The target is a coenzyme F420-dependent N5,N10-methylene tetrahydromethanopterin reductase-like protein from Actinomycetes.

Target sequence: MGQSAAPGATPPSVLVSAVGPAMLRIAGELADGTVTVWTTPETVADYIGPTLTRAASAAGRPVPRIVATVVASVTADVGGVRQQVADQMGFAAQFASYRSMFDRQRMSGLHETVVAGDETAVARAVRRYAAAGVTELLVSPVGSEKDVMRTIGLLASVRDET

Starting binder sequence: MKIRLPSKSKPRSNAELDDNNILRVYDLDGELLFEADISDDADEADGVYVFDPDDDEEYISSYSLSDLRR

Predicted starting complex, target first:
Amino acid sequence: MGQSAAPGATPPSVLVSAVGPAMLRIAGELADGTVTVWTTPETVADYIGPTLTRAASAAGRPVPRIVATVVASVTADVGGVRQQVADQMGFAAQFASYRSMFDRQRMSGLHETVVAGDETAVARAVRRYAAAGVTELLVSPVGSEKDVMRTIGLLASVRDET
Amino acid sequence: MKIRLPSKSKPRSNAELDDNNILRVYDLDGELLFEADISDDADEADGVYVFDPDDDEEYISSYSLSDLRR
Repeated sequence: MGQSAAPGATPPSVLVSAVGPAMLRIAGELADGTVTVWTTPETVADYIGPTLTRAASAAGRPVPRIVATVVASVTADVGGVRQQVADQMGFAAQFASYRSMFDRQRMSGLHETVVAGDETAVARAVRRYAAAGVTELLVSPVGSEKDVMRTIGLLASVRDET
Repeated sequence: MKIRLPSKSKPRSNAELDDNNILRVYDLDGELLFEADISDDADEADGVYVFDPDDDEEYISSYSLSDLRR
């Protein structure tokens, strides 16, 4: 066991980005959880969460953290934003594990995971991640400058109105 | 569920991957937290992240496994 931060401080969490079952097992057995990207709430609920939790429980570890990274846009131009993401980030989806993930999700590419629409649609999608067991959502706003500002505003509102 | 926006990255050398596919992850003081054999199922898209749970704006150091092999 290594030393933690200064006395009285909470030590940093160590998460393992895990797409496949072996790395998810490591994330649950040995780390504090996982960070995922290009995944849907359904994939978290049906695959990532159960696999991670089973591994952590078998190792006698606490309930793991699930951090989901999503690209989001409050925008009138959903197709345009998704195409922009496909053009700018599509090379990342060429890894074999991501192909398996998209097959699991019945998607052709990472751009289909973009959370886009009006404020109501984006807020609904955020709630689906919470219901799926995501403990922390990291949101990268994209789109026009106006879309980005609308997205940031919505996320602040959703976070603060409880 | 917490909602966060990504903040600026601070690259830190907190993980190693050796020629035998043993992943070693260290804390910020350099002490080994764990090691694991990832030979069977590791993918270049996988990685290691460190979060500071007390800093809502500090995002993790992140490293893909391909970055660690170089």

All the structures and binding effects described here are computed predictions, and none has been measured.

## Mutant 1: positions 27, 32, 51 and 60

Predicted affinity after D27->N/L32->I/F51->S/I60->V is about that of the starting binder, our first working design. The binder's F51 lies on a strand, with its ring against target L15 and V35. Serine gives up that packing but keeps the backbone hydrogen bond to target S13 and adds a hydrogen bond to target R65, which may compensate. The other replacements make no steady target contact, and the working design is unchanged.

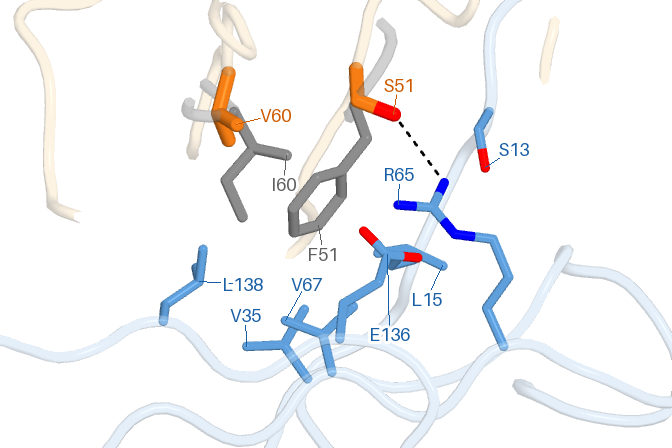
F51->S/I60->V near target S13, L15, V35 and R65, with old side chains in gray, new ones in orange and target residues in blue. These views use one predicted model apiece and draw its polar contacts as dashes; the text goes by what most predictions agree on, which may be fewer bonds.

## Mutant 2: positions 34 and 49

All told, F34->L/Y49->L is predicted to bind no differently, and is not kept. Leucine at binder position 34 covers the same hydrophobic patch as phenylalanine: target V14, L30 and A31. At 49 it loses side-chain contact with target L15 and S17, but retains V35 and the backbone bond to L15. Neither position seems to need an aromatic ring.

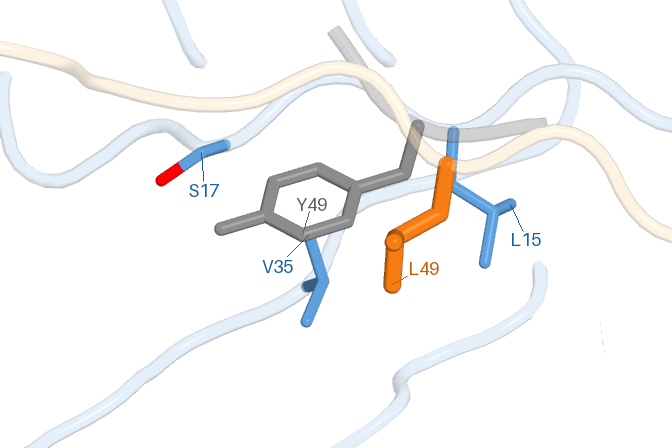
Y49->L beside target L15, S17 and V35.

## Mutant 3: positions 4 and 46

R4->I/D46->N is predicted to tie with the working design, which stays. Isoleucine at binder position 4 loses a salt bridge to target E136, but also removes a positive charge near target R65, so the effects may cancel. The backbone bonds to target L137 and V139 survive. In the binder's loop, N46 drops aspartate's contacts with target V19 and M23 and only grazes S17.

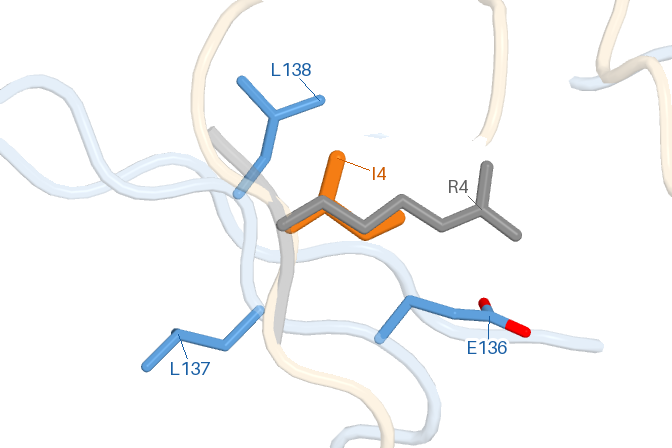
R4->I beside target E136, L137 and L138.

## Mutant 4: positions 36 and 46

Modelled affinity is maintained after A36->P/D46->S. The binder's P36 touches target L30 as well as I26, while S46 hydrogen-bonds to the backbone of target S17 instead of V19. These look like roughly even trades, and the pair is not carried forward.

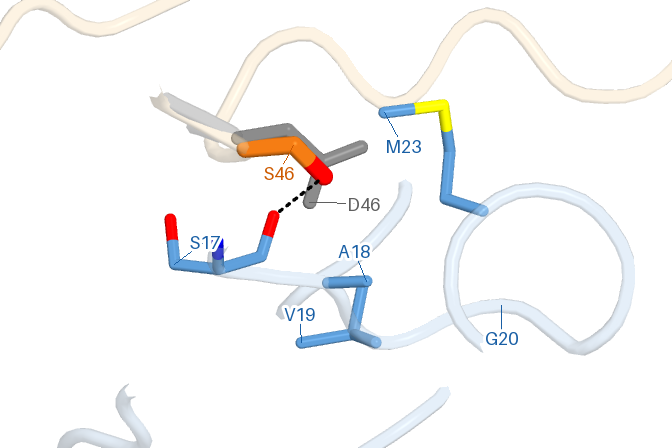
D46->S among target S17, V19 and M23.

## Mutant 5: positions 1, 3, 31 and 34

The M1->E/I3->L/E31->D/F34->Y mutant is predicted to bind more weakly and is dropped. Its placement on the target is too uncertain to read new contacts from. In the working design, M1 nestles among target V126, Y129, A130, V134 and L137, where a charge would plausibly be unwelcome. Tyrosine also brings a hydroxyl to the hydrophobic site of binder residue 34, but neither explanation is isolated.

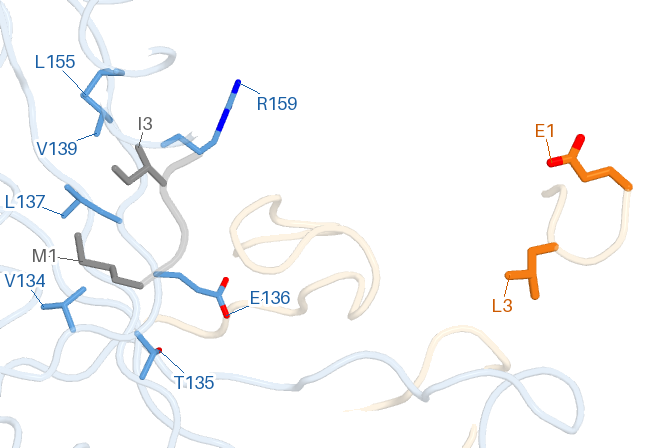
M1->E/I3->L laid onto the earlier design's pose, near target V134, L137, L155 and R159.

## Mutant 6: positions 41 and 47

Against the working design, D41->A/G47->S wins by a wide margin on predicted binding, and takes its place. The binder's D41 touches target A22, whereas alanine packs against both A22 and M23. A small nonpolar group probably suits this helix surface better than a carboxylate.

The binder's S47 keeps glycine's backbone bond to target S17 and may steady the strand, since serine is less flexible. Next door, V48 gains contact with target V16. Either replacement, or both, could account for the gain.

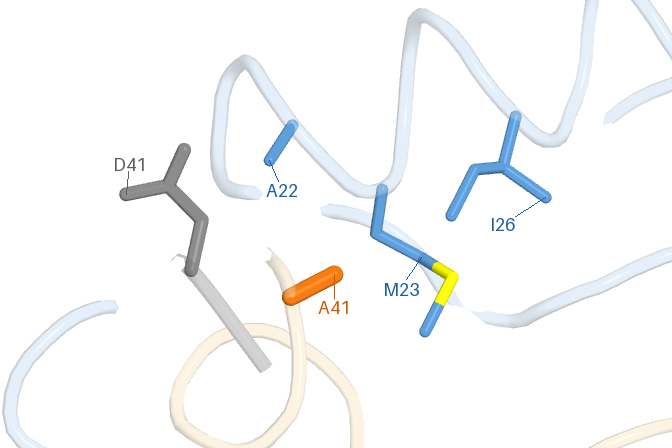
D41->A beside target A22, M23 and I26.

## Mutant 7: positions 1 and 4

Predicted affinity decreases after M1->Y/R4->K, so the working design stays. Lysine reproduces the contacts of the binder's R4, which points suspicion at position 1. There, tyrosine touches target A130, T135 and T162 but loses V126, Y129, V134 and L137. A rigid ring seems unable to settle where flexible methionine does.

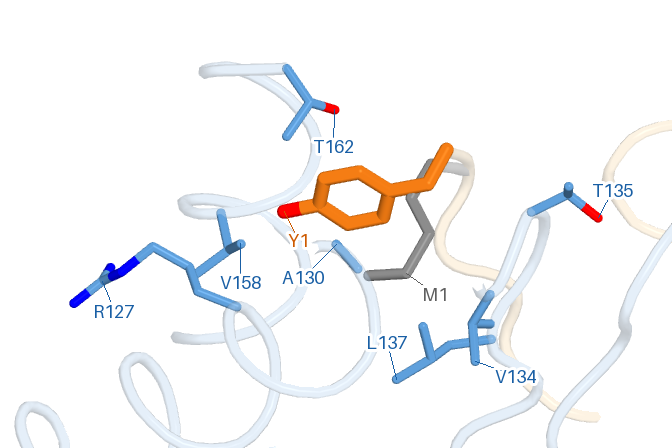
M1->Y near target A130, V134, T135, L137 and T162.

## Mutant 8: positions 49 and 58

Overall, Y49->D/E58->R is expected to bind more weakly and is set aside. The binder's D49 gains a hydrogen bond to target S17, but puts a charge against hydrophobic V35. Reversing the charge at binder position 58 removes a salt bridge to target R65, along with an unfavorable approach to E136. Both replacements could contribute to the loss.

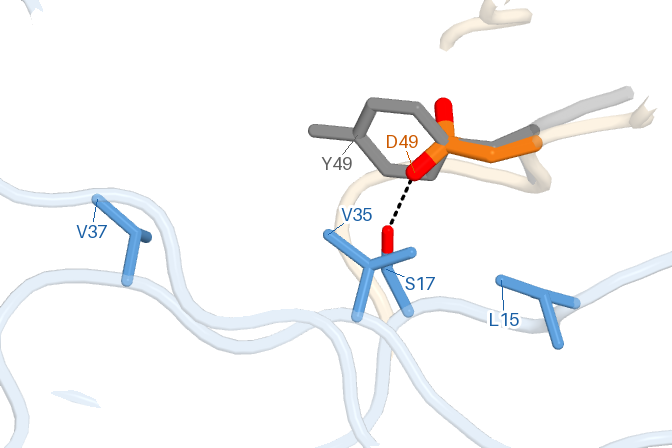
Y49->D beside target L15, S17, V35 and V37.

## Mutant 9: positions 33 and 44

L33->M/E44->Y is predicted to lose to the working design and is not kept. Methionine preserves the binder's packing on target P12 and V14. The larger change is at binder position 44: glutamate hydrogen-bonds to the backbone of target A22 and M23 at the start of a helix, while tyrosine merely brushes S97. Losing those bonds with little in return may be the cost.

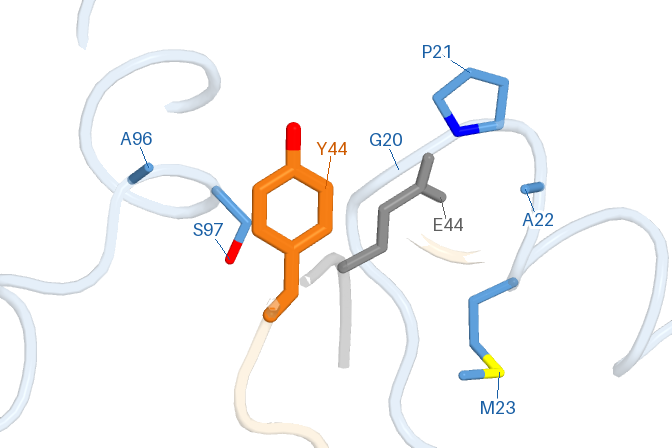
E44->Y near target G20, P21, A22, M23 and S97.

## Mutant 10: positions 1, 33, 38 and 49

Modelled affinity falls sharply after M1->F/L33->M/I38->V/Y49->H, and the mutant is dropped. The binder's F1 reaches target V126, A130, V134 and L137 but misses Y129, T135 and E136. H49 sets a more polar ring against target V35, while M33 and V38 keep their predecessors' partners. Elsewhere, the binder loses packing on target V16 and A22, so the damage may be spread across several sites.

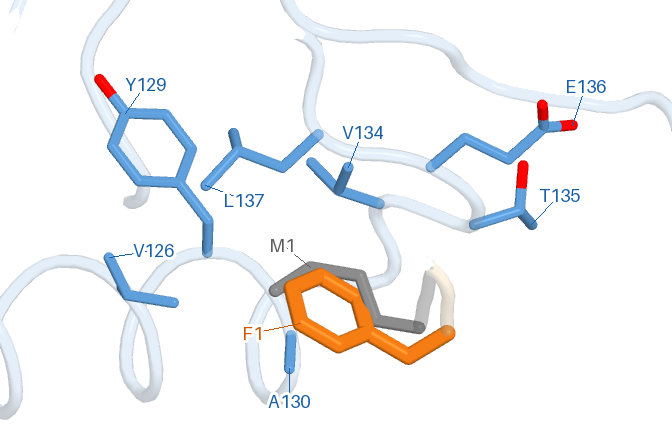
M1->F among target V126, Y129, A130, V134 and L137.

## Mutant 11: positions 36, 43, 45 and 47

Taken together, A36->Q/D43->W/A45->F/S47->N is predicted to bind far more weakly and is discarded. The binder's Q36 touches target L30 and N47 keeps the pairing with target S17, but W43 finds no steady partner. F45 lies against target S97 rather than M23, and binder I38 and A41 lose contacts with the helix carrying M23. The bulky rings may be pushing this loop out of place.

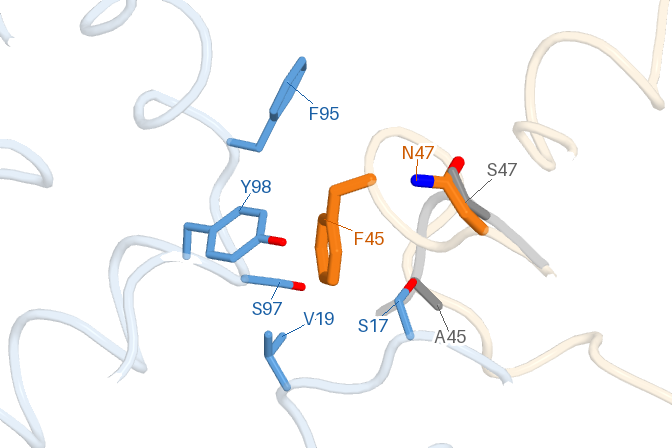
A45->F/S47->N near target S17, F95, S97 and Y98, with the old binder laid onto the new pose.

## Mutant 12: positions 34 and 37

Against the working design, F34->I/D37->M loses heavily on predicted binding and is not kept. Binder residue 37 hardly touches the target either way. At 34, phenylalanine spans target V14, V16, L30 and A31, while isoleucine reaches only V14. Since leucine was tolerated, shape is the likely issue: isoleucine branches close to the backbone and seems to fill this site poorly.

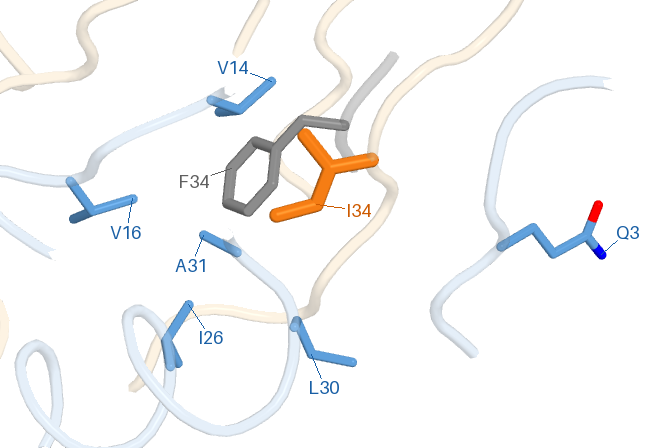
F34->I beside target V14, V16, L30 and A31.

## Mutant 13: positions 44 and 45

Predicted affinity decreases after E44->P/A45->G, leaving the working design in place. The binder's P44 exchanges glutamate's bonds to the target helix for packing on target F95. Glycine at 45 loses alanine's contact with target M23 and only skims F95 and Y98. It may also loosen the loop, though this pair cannot show which replacement is responsible.

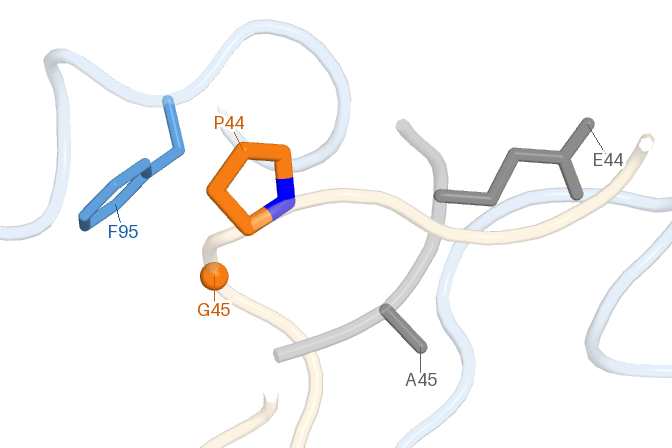
E44->P/A45->G near target F95, with the old binder laid onto the new pose.

## Mutant 14: positions 6 and 46

All told, P6->L/D46->S is predicted to bind more strongly, and becomes the working design. Proline has no backbone NH to donate. Leucine restores one at binder position 6, forms a backbone hydrogen bond with target V139 and packs on L138.

The binder's S46 bonds to the backbone of target S17 and touches M23 instead of F95. It was part of a tie in mutant 4, which makes L6 the likelier contributor, although the surrounding loop has since changed.

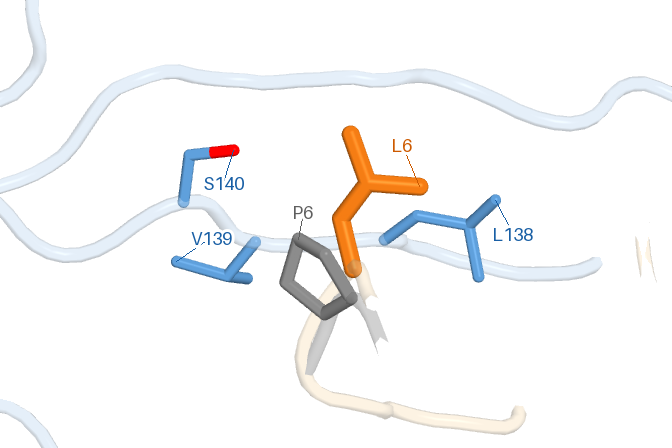
P6->L beside target L138, V139 and S140.

## Mutant 15: positions 3, 44, 52 and 66

I3->V/E44->P/D52->E/S66->A beats the working design on predicted binding, and all of its replacements are carried forward. Binder residue 3 trades packing on target L155 for packing and a backbone hydrogen bond with R159. E52 still touches target P12, and A66 makes no steady contact.

The binder's P44 again rests on target F95, this time with A45 retained and D43 gaining a hydrogen bond to target S97. Glutamate is evidently not essential at 44, and the loss in mutant 13 may have come from the glycine or the different background.

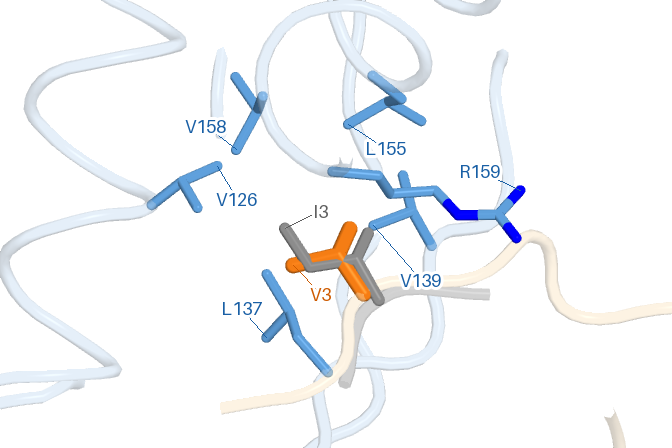
I3->V near target V126, L155, V158 and R159.

## Mutant 16: positions 13, 14, 28 and 42

Computed affinity increases after S13->V/N14->R/L28->K/A42->Y, making this the working design. The contacts do little to explain why. Binder positions 13, 14 and 28 have no steady target partners, and Y42 only grazes target M23, as alanine did. The binder's Y49 regains packing on target L15, so the effect may be indirect.

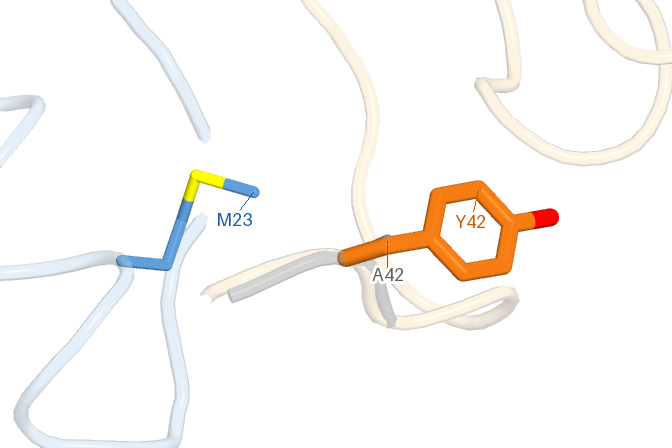
A42->Y near target M23.

## Mutant 17: positions 33, 35, 43 and 48

The L33->K/E35->R/D43->H/V48->I mutant is predicted to bind far more weakly and is dropped. The binder's K33 loses leucine's hydrophobic contact with target V14. H43 packs on target V19 and F95 instead of bonding to S97, and binder P44 and A45 both lose F95, suggesting that histidine displaces them. R35 and I48 leave their own contacts unchanged.

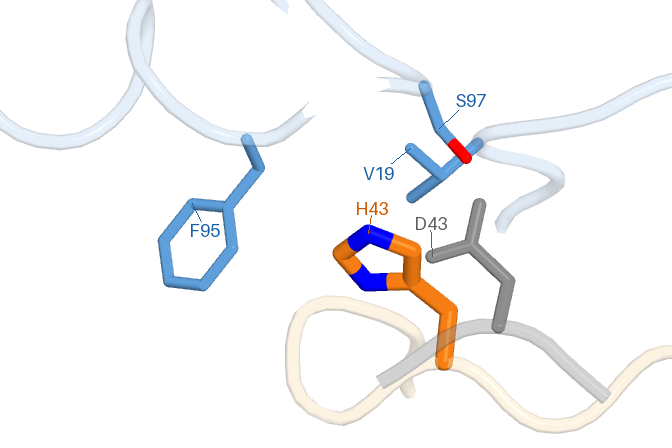
D43->H among target V19, F95 and S97.

## Mutant 18: positions 40, 49, 51 and 65

D40->N/Y49->W/F51->L/L65->F is predicted to tie with the working design, which stays. The binder's larger W49 reaches target T69 and L138, while the smaller L51 gives up V35 and V67. Both keep their backbone bonds. Binder F65 gains target M23, and N40 remains marginal. Packing seems to be redistributed with no net benefit.

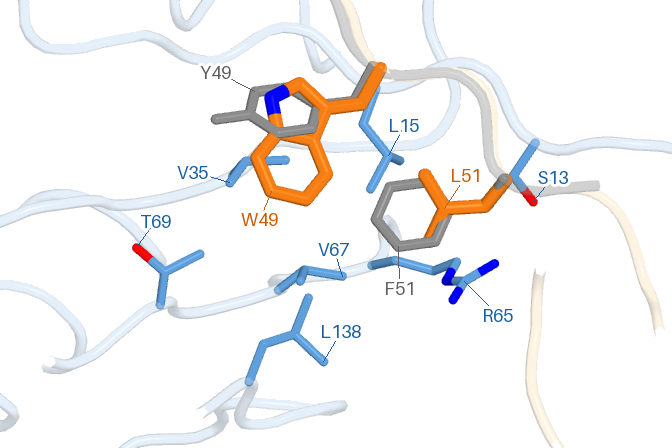
Y49->W/F51->L near target L15, V35, V67, T69 and L138.

## Mutant 19: positions 29 and 34

Predicted affinity is maintained after D29->N/F34->M, and the pair is not kept. Binder residue 29 has no steady target contact. Methionine at 34 covers target V14, L30 and A31 just as phenylalanine does, supporting the idea that this site wants a hydrophobic side chain with enough reach.

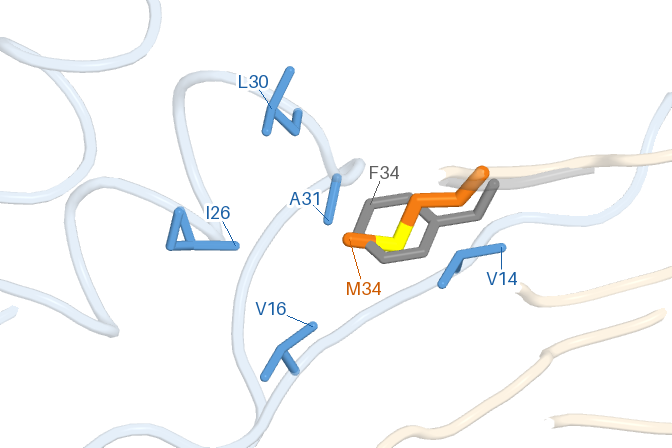
F34->M beside target V14, L30 and A31.

## What this target wants

The best design overall is mutant 16, which also carries the replacements of mutants 6, 14 and 15. It is predicted to bind far better than the starting binder, and its interface is modelled with confidence.

Final binder sequence: MKVRLLSKSKPRVRAELDDNNILRVYDKDGELLFEADISDAYDPASSVYVFEPDDDEEYISSYSLADLRR

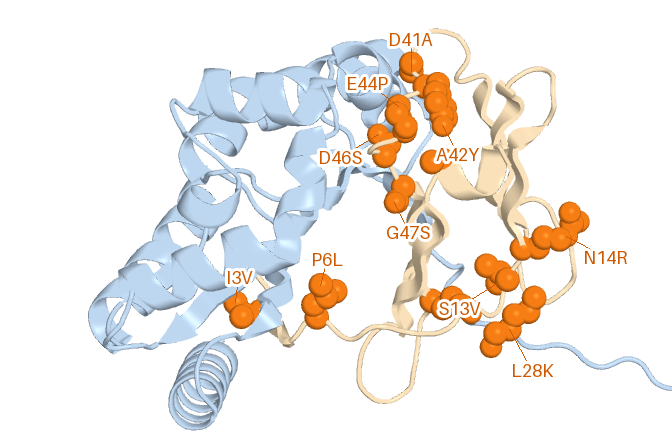
The final complex, with the target in pale blue, the binder in pale orange and side chains that differ from the start as orange spheres.

The predictions favor a binder that pairs backbone to backbone with two target segments. Binder residues 2, 4 and 6 run along target T135 to V139, and residues 47, 49 and 51 along target S13 to S17. Leucine looks preferable to proline at 6, while positions 4 and 51 tolerate quite different side chains.

Around this pairing, the models favor methionine at binder position 1, as every mutant with a charge or ring there fares worse. Position 34 takes phenylalanine, leucine or methionine, with isoleucine and tyrosine appearing only in weaker mutants. Position 49 suits tyrosine, leucine or tryptophan, and is best kept clear of aspartate and histidine. Leucine at 33, over target P12 and V14, and glutamate at 58, opposite target R65, look worth retaining.

In the binder's loop, the largest predicted gain comes from A41, against target A22 and M23, together with S47 just beyond it. The favored arrangement also has D43 bonding to target S97, P44 and A45 resting on target F95, and S46 bonding to target S17. Rings at 43 to 45 and glycine at 45 occur only in mutants predicted to bind more weakly, though always alongside other replacements, so these are cautions rather than firm rules.